Client: The target is acylphosphatase from Bacillota: MIRKHIRFYGWVQGVGFRWRARHAADLVGAVGWVRNESDGSVSMEIQGTEEEIDRVILMIEQGSYVRIESMDVRTVPTEPDEHGFRIR

The starting antibody Fv is: VH: QVQLVQSGAEVKKPGASVKVSCKAFGYNDLRTRMHWVRQAPGQGLEWVGWIIMSNGETNYAQKFQGRVTMTRDTSISTAYMELSRLRSDDTAVYYCARKRYTGEGLDIWGQGTMVTVSS VL: DIQMTQSPSSVSASVGDRVTIACRASESIEYSLNWYQQRPGKAPQLLIYAASYLQSGVPSRFSGSGSGTDFTLTINSLQPEDFATYYCQQERGLPLTFGGGTKLEIK

Predicted structure:
């Protein structure tokens, strides 16, 4: 079980990114949150297995208008009391 | 199956430039960052910089700013590092190394390219 | 720049021993610490990422721990193939920086 803080850059706002993230996280059982940032990027914290997190990102990328050009990924402390995946 | 293959060893005189290539096999994810790390003989590892393969964005360690240029050719999955105005303390093995775009750590390394700078 | 200090600079141990290598960051890097193994004449190989996560294919006798500024790499039941130099590296900030290395010699 790992928790990642990810900043997504590219064509990531106004393209259904956050809705796809929540749907994907719910399907694999990952928890966390996703939000738009004022600079046009998207921030996400996601907790699950490495495989679950990779699957969420792949499912987000299936969006016709989503275009992730780069990510900044770092591990952060797990949140054992967090439930569900929220859009912020 | 996934590997990075670098160009061969180079011997240069002070003041010259060198361009090292790094070709990726077994993956095609252009959002990876290709890092360059050097190691002088008998010494530790020193980060030179990275390039994002998809858009060509770069970040260089301050010590190399103005002397290093990183480029890529996505049609052949190849990254390049050019170091100019070479001096003897640039003698090192230069490695390319991939950071998986969803992960942490440099998980695949090239075999290294020895660059020798001697008068 | 975030400085990484490794200790010891070298260690000599026997097959079957437990070895611990320390790494200290000059400021908090949270969990953003990676460990590499470099065998003589070879490129480094990733062992551990994010302080404690084992890279795929790395034997379970390797483990990492720590957070903030103080980190350790532990090798349980040392094997002959573990003869190498080990580097820590922070990924919290740019430039990426490495520890000075720890050379492990097998008796």
């Amino acid at each position: 079980m790992i928790r990642k803080h990810i900043r997504f850059y590219g064509w990531v706002q106004g393209v259904g990114f956050r809705w796809r993230a929540r749907h994907a996280a719910d399907l694999v059982g990952a928890v966390g949150w996703v939000r738009n940032e004022s600079d046009g990027s998207v921030s996400m914290e996601i907790q699950g297995t490495e495989e679950e997190i990779d699957r969420v990102i792949l499912m987000i990328e299936q969006g016709s208008y989503v275009r992730i050009e780069s990510m900044d990924v770092r591990t952060v402390p797990t949140e054992p009391d967090e439930h569900g995946f929220r859009i912020r | 199956q996934v590997q990075l293959v670098q160009s061969g060893a180079e011997v240069k005189k002070p003041g010259a430039s060198v361009k090292v290539s790094c070709k990726a096999f077994g993956y095609n994810d252009l959002r990876t960052r290709m890092h360059w790390v050097r190691q002088a003989p008998g010494q530790g590892l020193e980060w030179v910089g990275w390039i994002i393969m998809s858009n060509g964005e770069t970040n260089y360690a301050q010590k190399f700013q103005g002397r290093v240029t990183m480029t890529r050719d996505t049609s052949i999955s190849t990254a390049y590092m050019e170091l100019s105005r070479l001096r003897s303390d640039d003698t090192a093995v230069y490695y390319c190394a991939r950071k998986r775009y969803t992960g942490e750590g440099l998980d695949i390394w090239g075999q290294g390219t020895m660059v020798t700078v001697s008068s | 720049d975030i400085q990484m200090t490794q200790s010891p600079s070298s260690v000599s141990a026997s097959v079957g021993d437990r070895v611990t290598i320390a790494c200290r960051a000059s400021e908090s890097i949270e969990y953003s610490l990676n460990w590499y193994q470099q065998r003589p004449g070879k490129a480094p190989q990733l062992l551990i990422y994010a302080a404690s996560y084992l890279q795929s294919g790395v034997p379970s006798r390797f483990s990492g721990s720590g957070s903030g500024t103080d980190f350790t790499l532990t090798i349980n039941s040392l094997q002959p193939e573990d003869f190498a130099t080990y580097y820590c590296q922070q990924e919290r900030g740019l430039p990426l920086t490495f520890g000075g290395g720890t050379k492990l010699e097998i008796k």

Consultant: Nothing here is measured; all structures and effects on binding are a model's predictions.

Client: Numbering each chain sequentially, with H: for heavy, L: for light and no prefix for the target, what does H:E104T do?

Consultant: H:E104, in CDR-H3, lies against R74 and T75 and hydrogen-bonds to T75's backbone and side chain. The substitution is predicted to destabilize the complex greatly. No reliable pose emerges, but threonine is probably too short to keep those bonds.

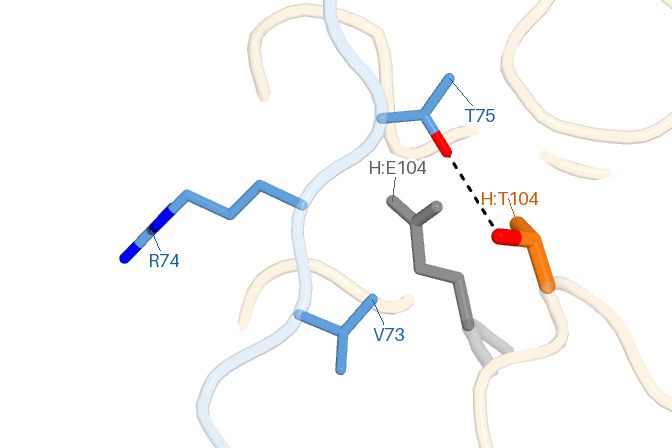
H:E104T beside V73, R74 and T75, with the old side chain gray, the new one orange and target residues blue. Dashes in these pictures mark polar contacts in a single prediction; the discussion ignores those that don't recur across predictions.

Client: What about H:S54R with H:T102S?

Consultant: H:S54, in CDR-H2, hydrogen-bonds to the E69 backbone. H:T102, in CDR-H3, bonds to D54, uses its backbone to bond to K4, and touches I57 and M71. The pair is predicted to stabilize the complex greatly, and this variant becomes the parent. H:R54 forms a salt bridge with E61, bonds to the I68 backbone and touches E69, although positive R67 is close. H:S102 keeps both hydrogen bonds but sheds the nonpolar contacts. The arginine's reach may help, but neither substitution is tested alone.

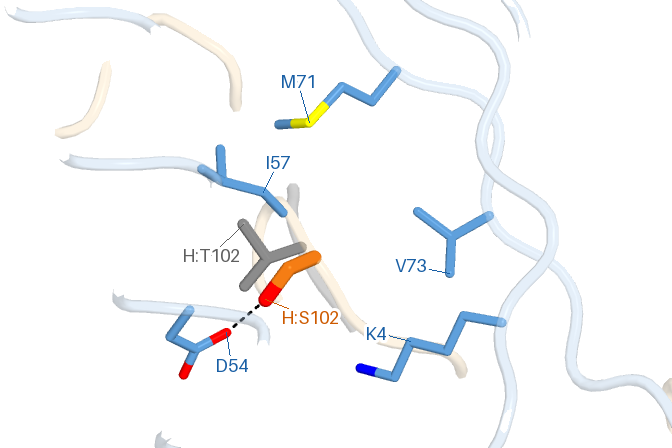
H:T102S with K4, D54, I57 and M71.

Client: And H:E104S?

Consultant: In this parent, the glutamate contacts V73, R74 and T75, with both bonds to T75. Strong destabilization is predicted. Like threonine, serine yields no trustworthy pose, suggesting that a short hydroxyl side chain cannot replace the longer carboxylate.

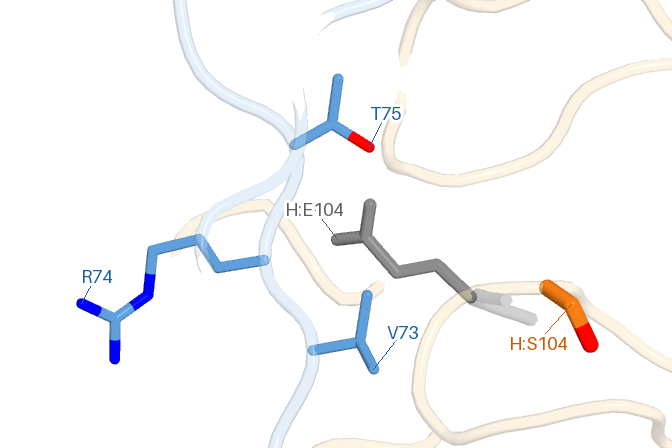
H:E104S with V73, R74 and T75.

Client: How does H:Y101F fare?

Consultant: This CDR-H3 tyrosine rests on M71. Removing its hydroxyl is predicted to stabilize the complex, so H:F101 is carried forward. The ring now lies along E69, S70 and M71, and H:R100 is no longer close to the like-charged K4. A wholly nonpolar ring probably settles better against this strand.

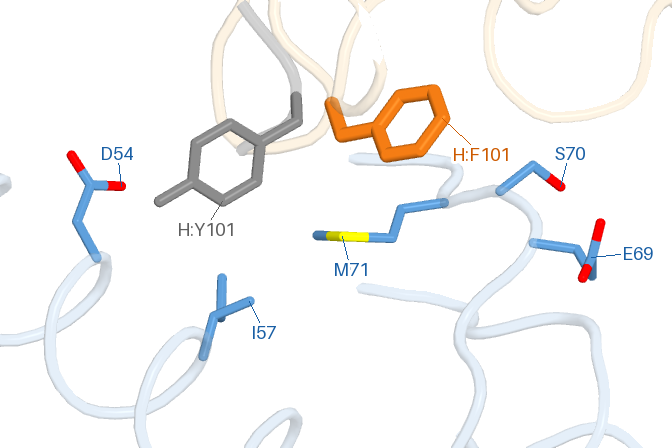
H:Y101F with E69, S70 and M71.

Client: What happens with H:R31Y?

Consultant: H:R31, in CDR-H1, makes a salt bridge with E61 on a target helix. The prediction is a much less stable complex. Tyrosine touches E61 and hydrogen-bonds to it, but that neutral contact seems a poor replacement for paired charges.

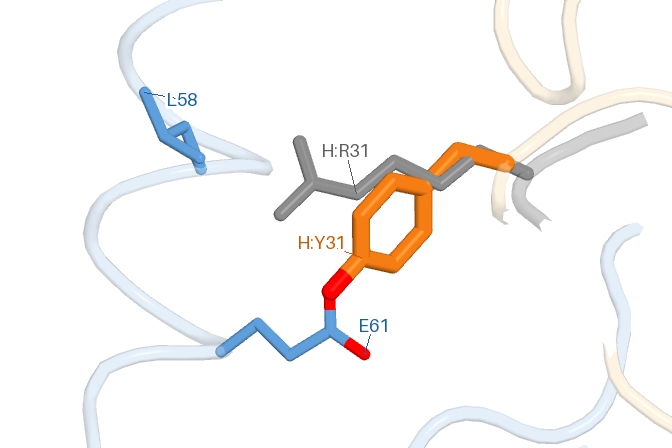
H:R31Y with L58 and E61.

Client: Suppose H:F101Y is combined with L:Y31R?

Consultant: H:F101 covers E69, S70 and M71, while L:Y31, in CDR-L1, leans on P77. Together, the substitutions are predicted to destabilize the complex severely. H:Y101 touches I57 and M71, L:R31 finds no lasting partner, and backbone bonds from H:R33 to M71 and L:Y53 to M1 disappear. Undoing the phenylalanine probably costs something, and losing the ring against proline may add to it.

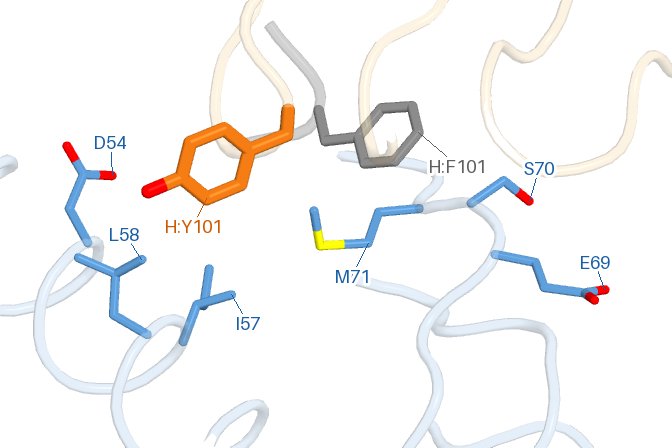
H:F101Y with I57, E69, S70 and M71.

Client: What does H:S102L do?

Consultant: The serine hydrogen-bonds to D54 and, through its backbone, to K4. Leucine brings a large predicted destabilization. It keeps the K4 bond and touches D54, I57 and M71, but the D54 bond goes, and H:F101 loses E69 and S70. Bulk here probably crowds the aspartate and displaces the neighboring ring.

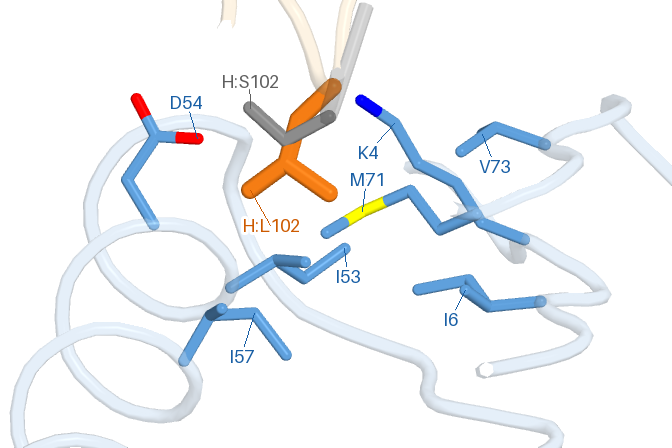
H:S102L with K4, D54, I57 and M71.

Client: And H:R33T with L:E30W?

Consultant: H:R33, in CDR-H1, pairs with D72 and bonds to the M71 backbone; L:E30, in CDR-L1, pairs with R74. Predicted stability is about the same, and the parent stays. Neither new residue holds a steady contact, so both salt bridges appear dispensable, perhaps because water competes for those charges.

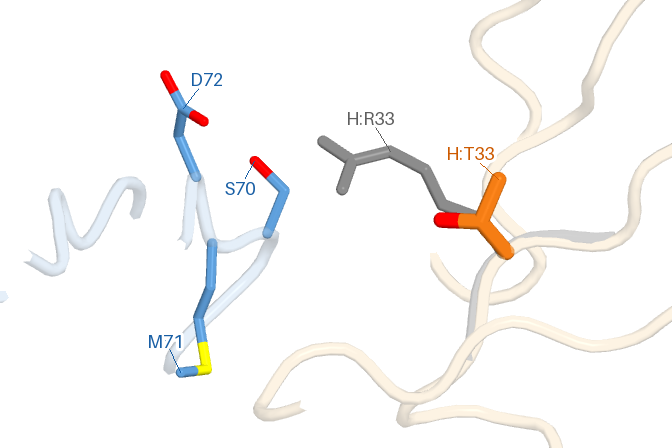
H:R33T with S70, M71 and D72.

Client: How about L:Y53M?

Consultant: This CDR-L2 tyrosine hydrogen-bonds to the M1 backbone and sits against I2. Methionine is predicted to destabilize the complex sharply. It still touches I2 but lacks the hydroxyl that probably secures the target's N terminus. H:F101 also trades E69 and S70 for I57 and L58, so the cost may not be purely local.

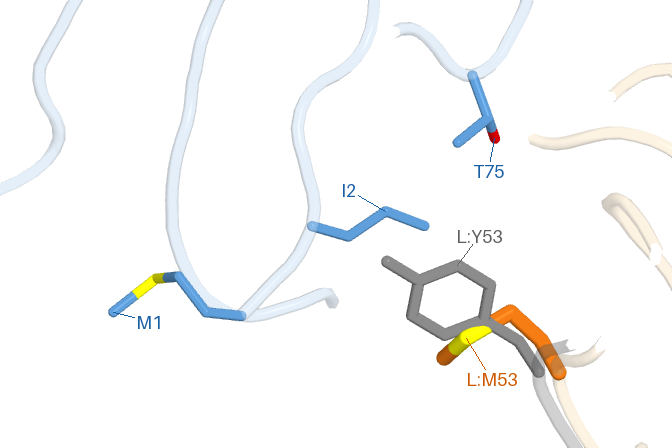
L:Y53M with M1, I2 and T75.

Client: What comes of H:D29V plus H:R33Y?

Consultant: H:D29, in CDR-H1, has no persistent target contact, while H:R33 engages D72 and the M71 backbone. The complex is predicted to be about as stable as before, so neither substitution is kept. Valine makes no steady contact either, and tyrosine retains only the M71 bond. Again, the D72 salt bridge seems to add little.

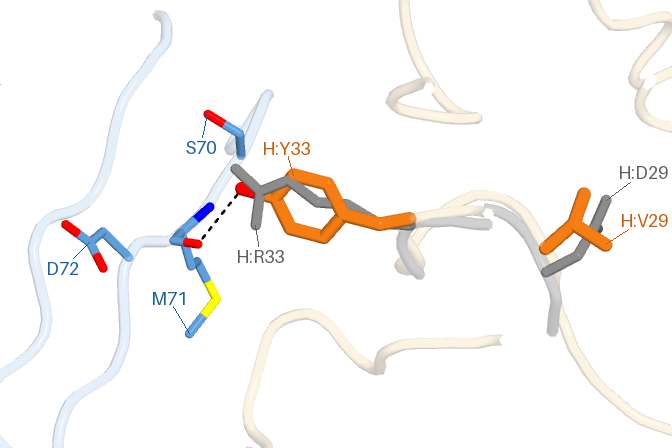
H:R33Y and H:D29V, with S70, M71 and D72.

Client: What about H:G103R?

Consultant: This CDR-H3 glycine only grazes K4 and V73. Arginine is predicted to stabilize the complex and joins the parent. It lies against E50 and forms salt bridges with E50 and D54, while H:R100 gives up its bridge to D54. Reaching two acids on one helix apparently outweighs that loss and the nearness of positive K4.

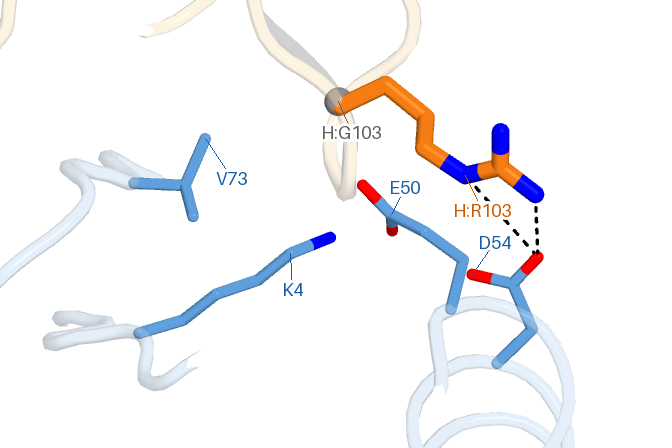
H:G103R with K4, E50, D54 and V73.

Client: And H:R31K?

Consultant: The arginine still pairs with E61. Lysine leaves predicted stability essentially unchanged, and the parent keeps arginine. The salt bridge survives, suggesting that positive charge is what matters here. H:S102 loses its bond to D54 without evident cost.

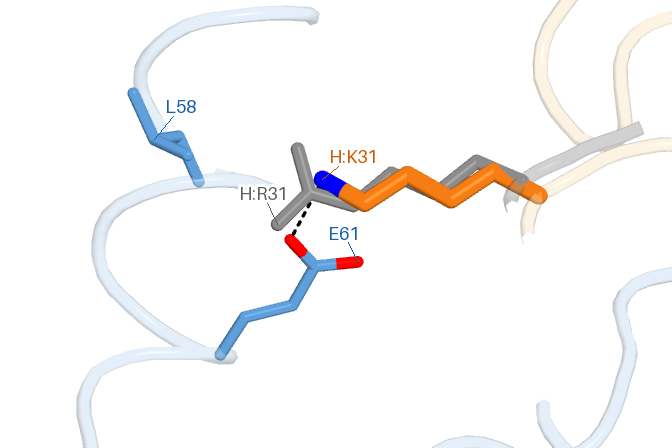
H:R31K with L58 and E61.

Client: How do H:I52K and L:Y53M behave together?

Consultant: H:I52, in CDR-H2, just brushes E69 and S70; L:Y53 holds M1 and I2. This variant is predicted to destabilize the complex greatly. Lysine gains a salt bridge with E61, but the pose shifts, methionine merely skims T75, and H:F101 loses E69. L:Y53M is damaging alone in the earlier parent and could explain this, leaving the lysine's effect unclear.

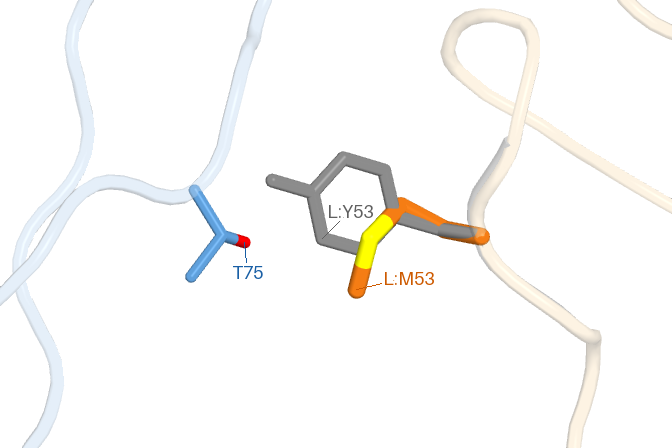
L:Y53M near T75, with the old binder laid onto the new pose.

Client: What does H:R31Y do in the current parent?

Consultant: The arginine's contact remains its salt bridge with E61. Once more, a large destabilization is predicted. Tyrosine touches E61 without a hydrogen bond, and packing is lost between H:E104 and R74 and between L:Y49 and E50. Since lysine is tolerated, the missing charge is the likeliest cause.

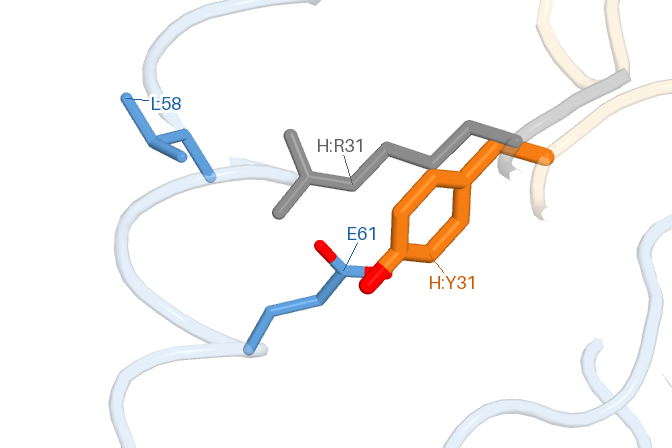
H:R31Y beside L58 and E61.

Client: And H:F101L?

Consultant: The phenylalanine spans E69, S70 and M71. Leucine is predicted to destabilize the complex, so the parent stands. It reaches only M71, which suggests that this spot needs a ring's breadth as well as a nonpolar surface.

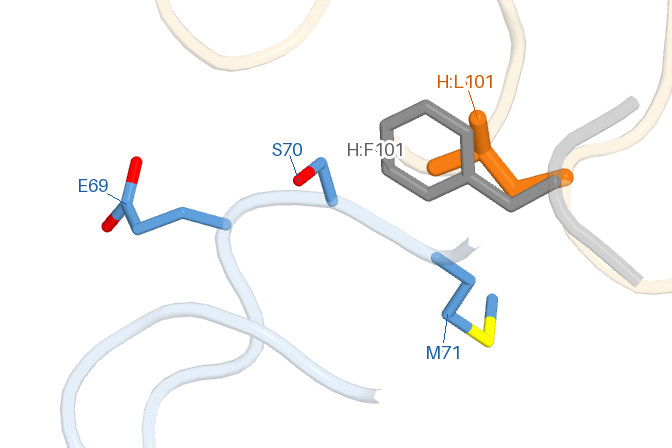
H:F101L with E69, S70 and M71.

Client: Which design is best overall?

Consultant: The variant carrying H:S54R, H:Y101F, H:T102S and H:G103R. Together they are predicted to stabilize the complex greatly relative to the start, and the interface is modelled with confidence. Its sequence is: VH: QVQLVQSGAEVKKPGASVKVSCKAFGYNDLRTRMHWVRQAPGQGLEWVGWIIMRNGETNYAQKFQGRVTMTRDTSISTAYMELSRLRSDDTAVYYCARKRFSREGLDIWGQGTMVTVSS VL: DIQMTQSPSSVSASVGDRVTIACRASESIEYSLNWYQQRPGKAPQLLIYAASYLQSGVPSRFSGSGSGTDFTLTINSLQPEDFATYYCQQERGLPLTFGGGTKLEIK

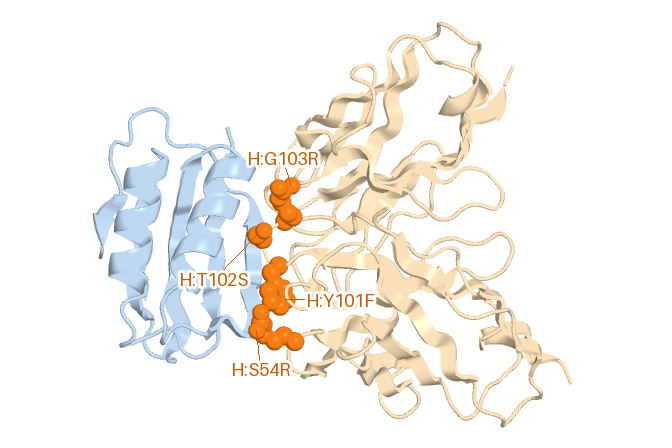
The whole final complex, with the target pale blue, the binder pale orange and side chains that differ from the start as orange spheres.

Client: So what does this target want from a binder?

Consultant: The predictions favor positive charges facing its acidic helix: arginine or lysine at H:31 for E61, and arginine at H:103 for E50 and D54. Along the strands, they favor phenylalanine at H:101 over E69 to M71, and glutamate at H:104 bonding to T75. Tyrosine at L:53 suits the N terminus. Arginine at H:54 and serine at H:102 are favored as a pair, although H:R54 no longer bridges to E61 in the final model. Tyrosine at L:31 may be worth keeping against P77, while the salt bridges from H:33 and L:30 look optional.

The predictions argue against short hydroxyl side chains at H:104, leucine's bulk at H:102, tyrosine or leucine at H:101, methionine at L:53, and trading the charge at H:31 for tyrosine.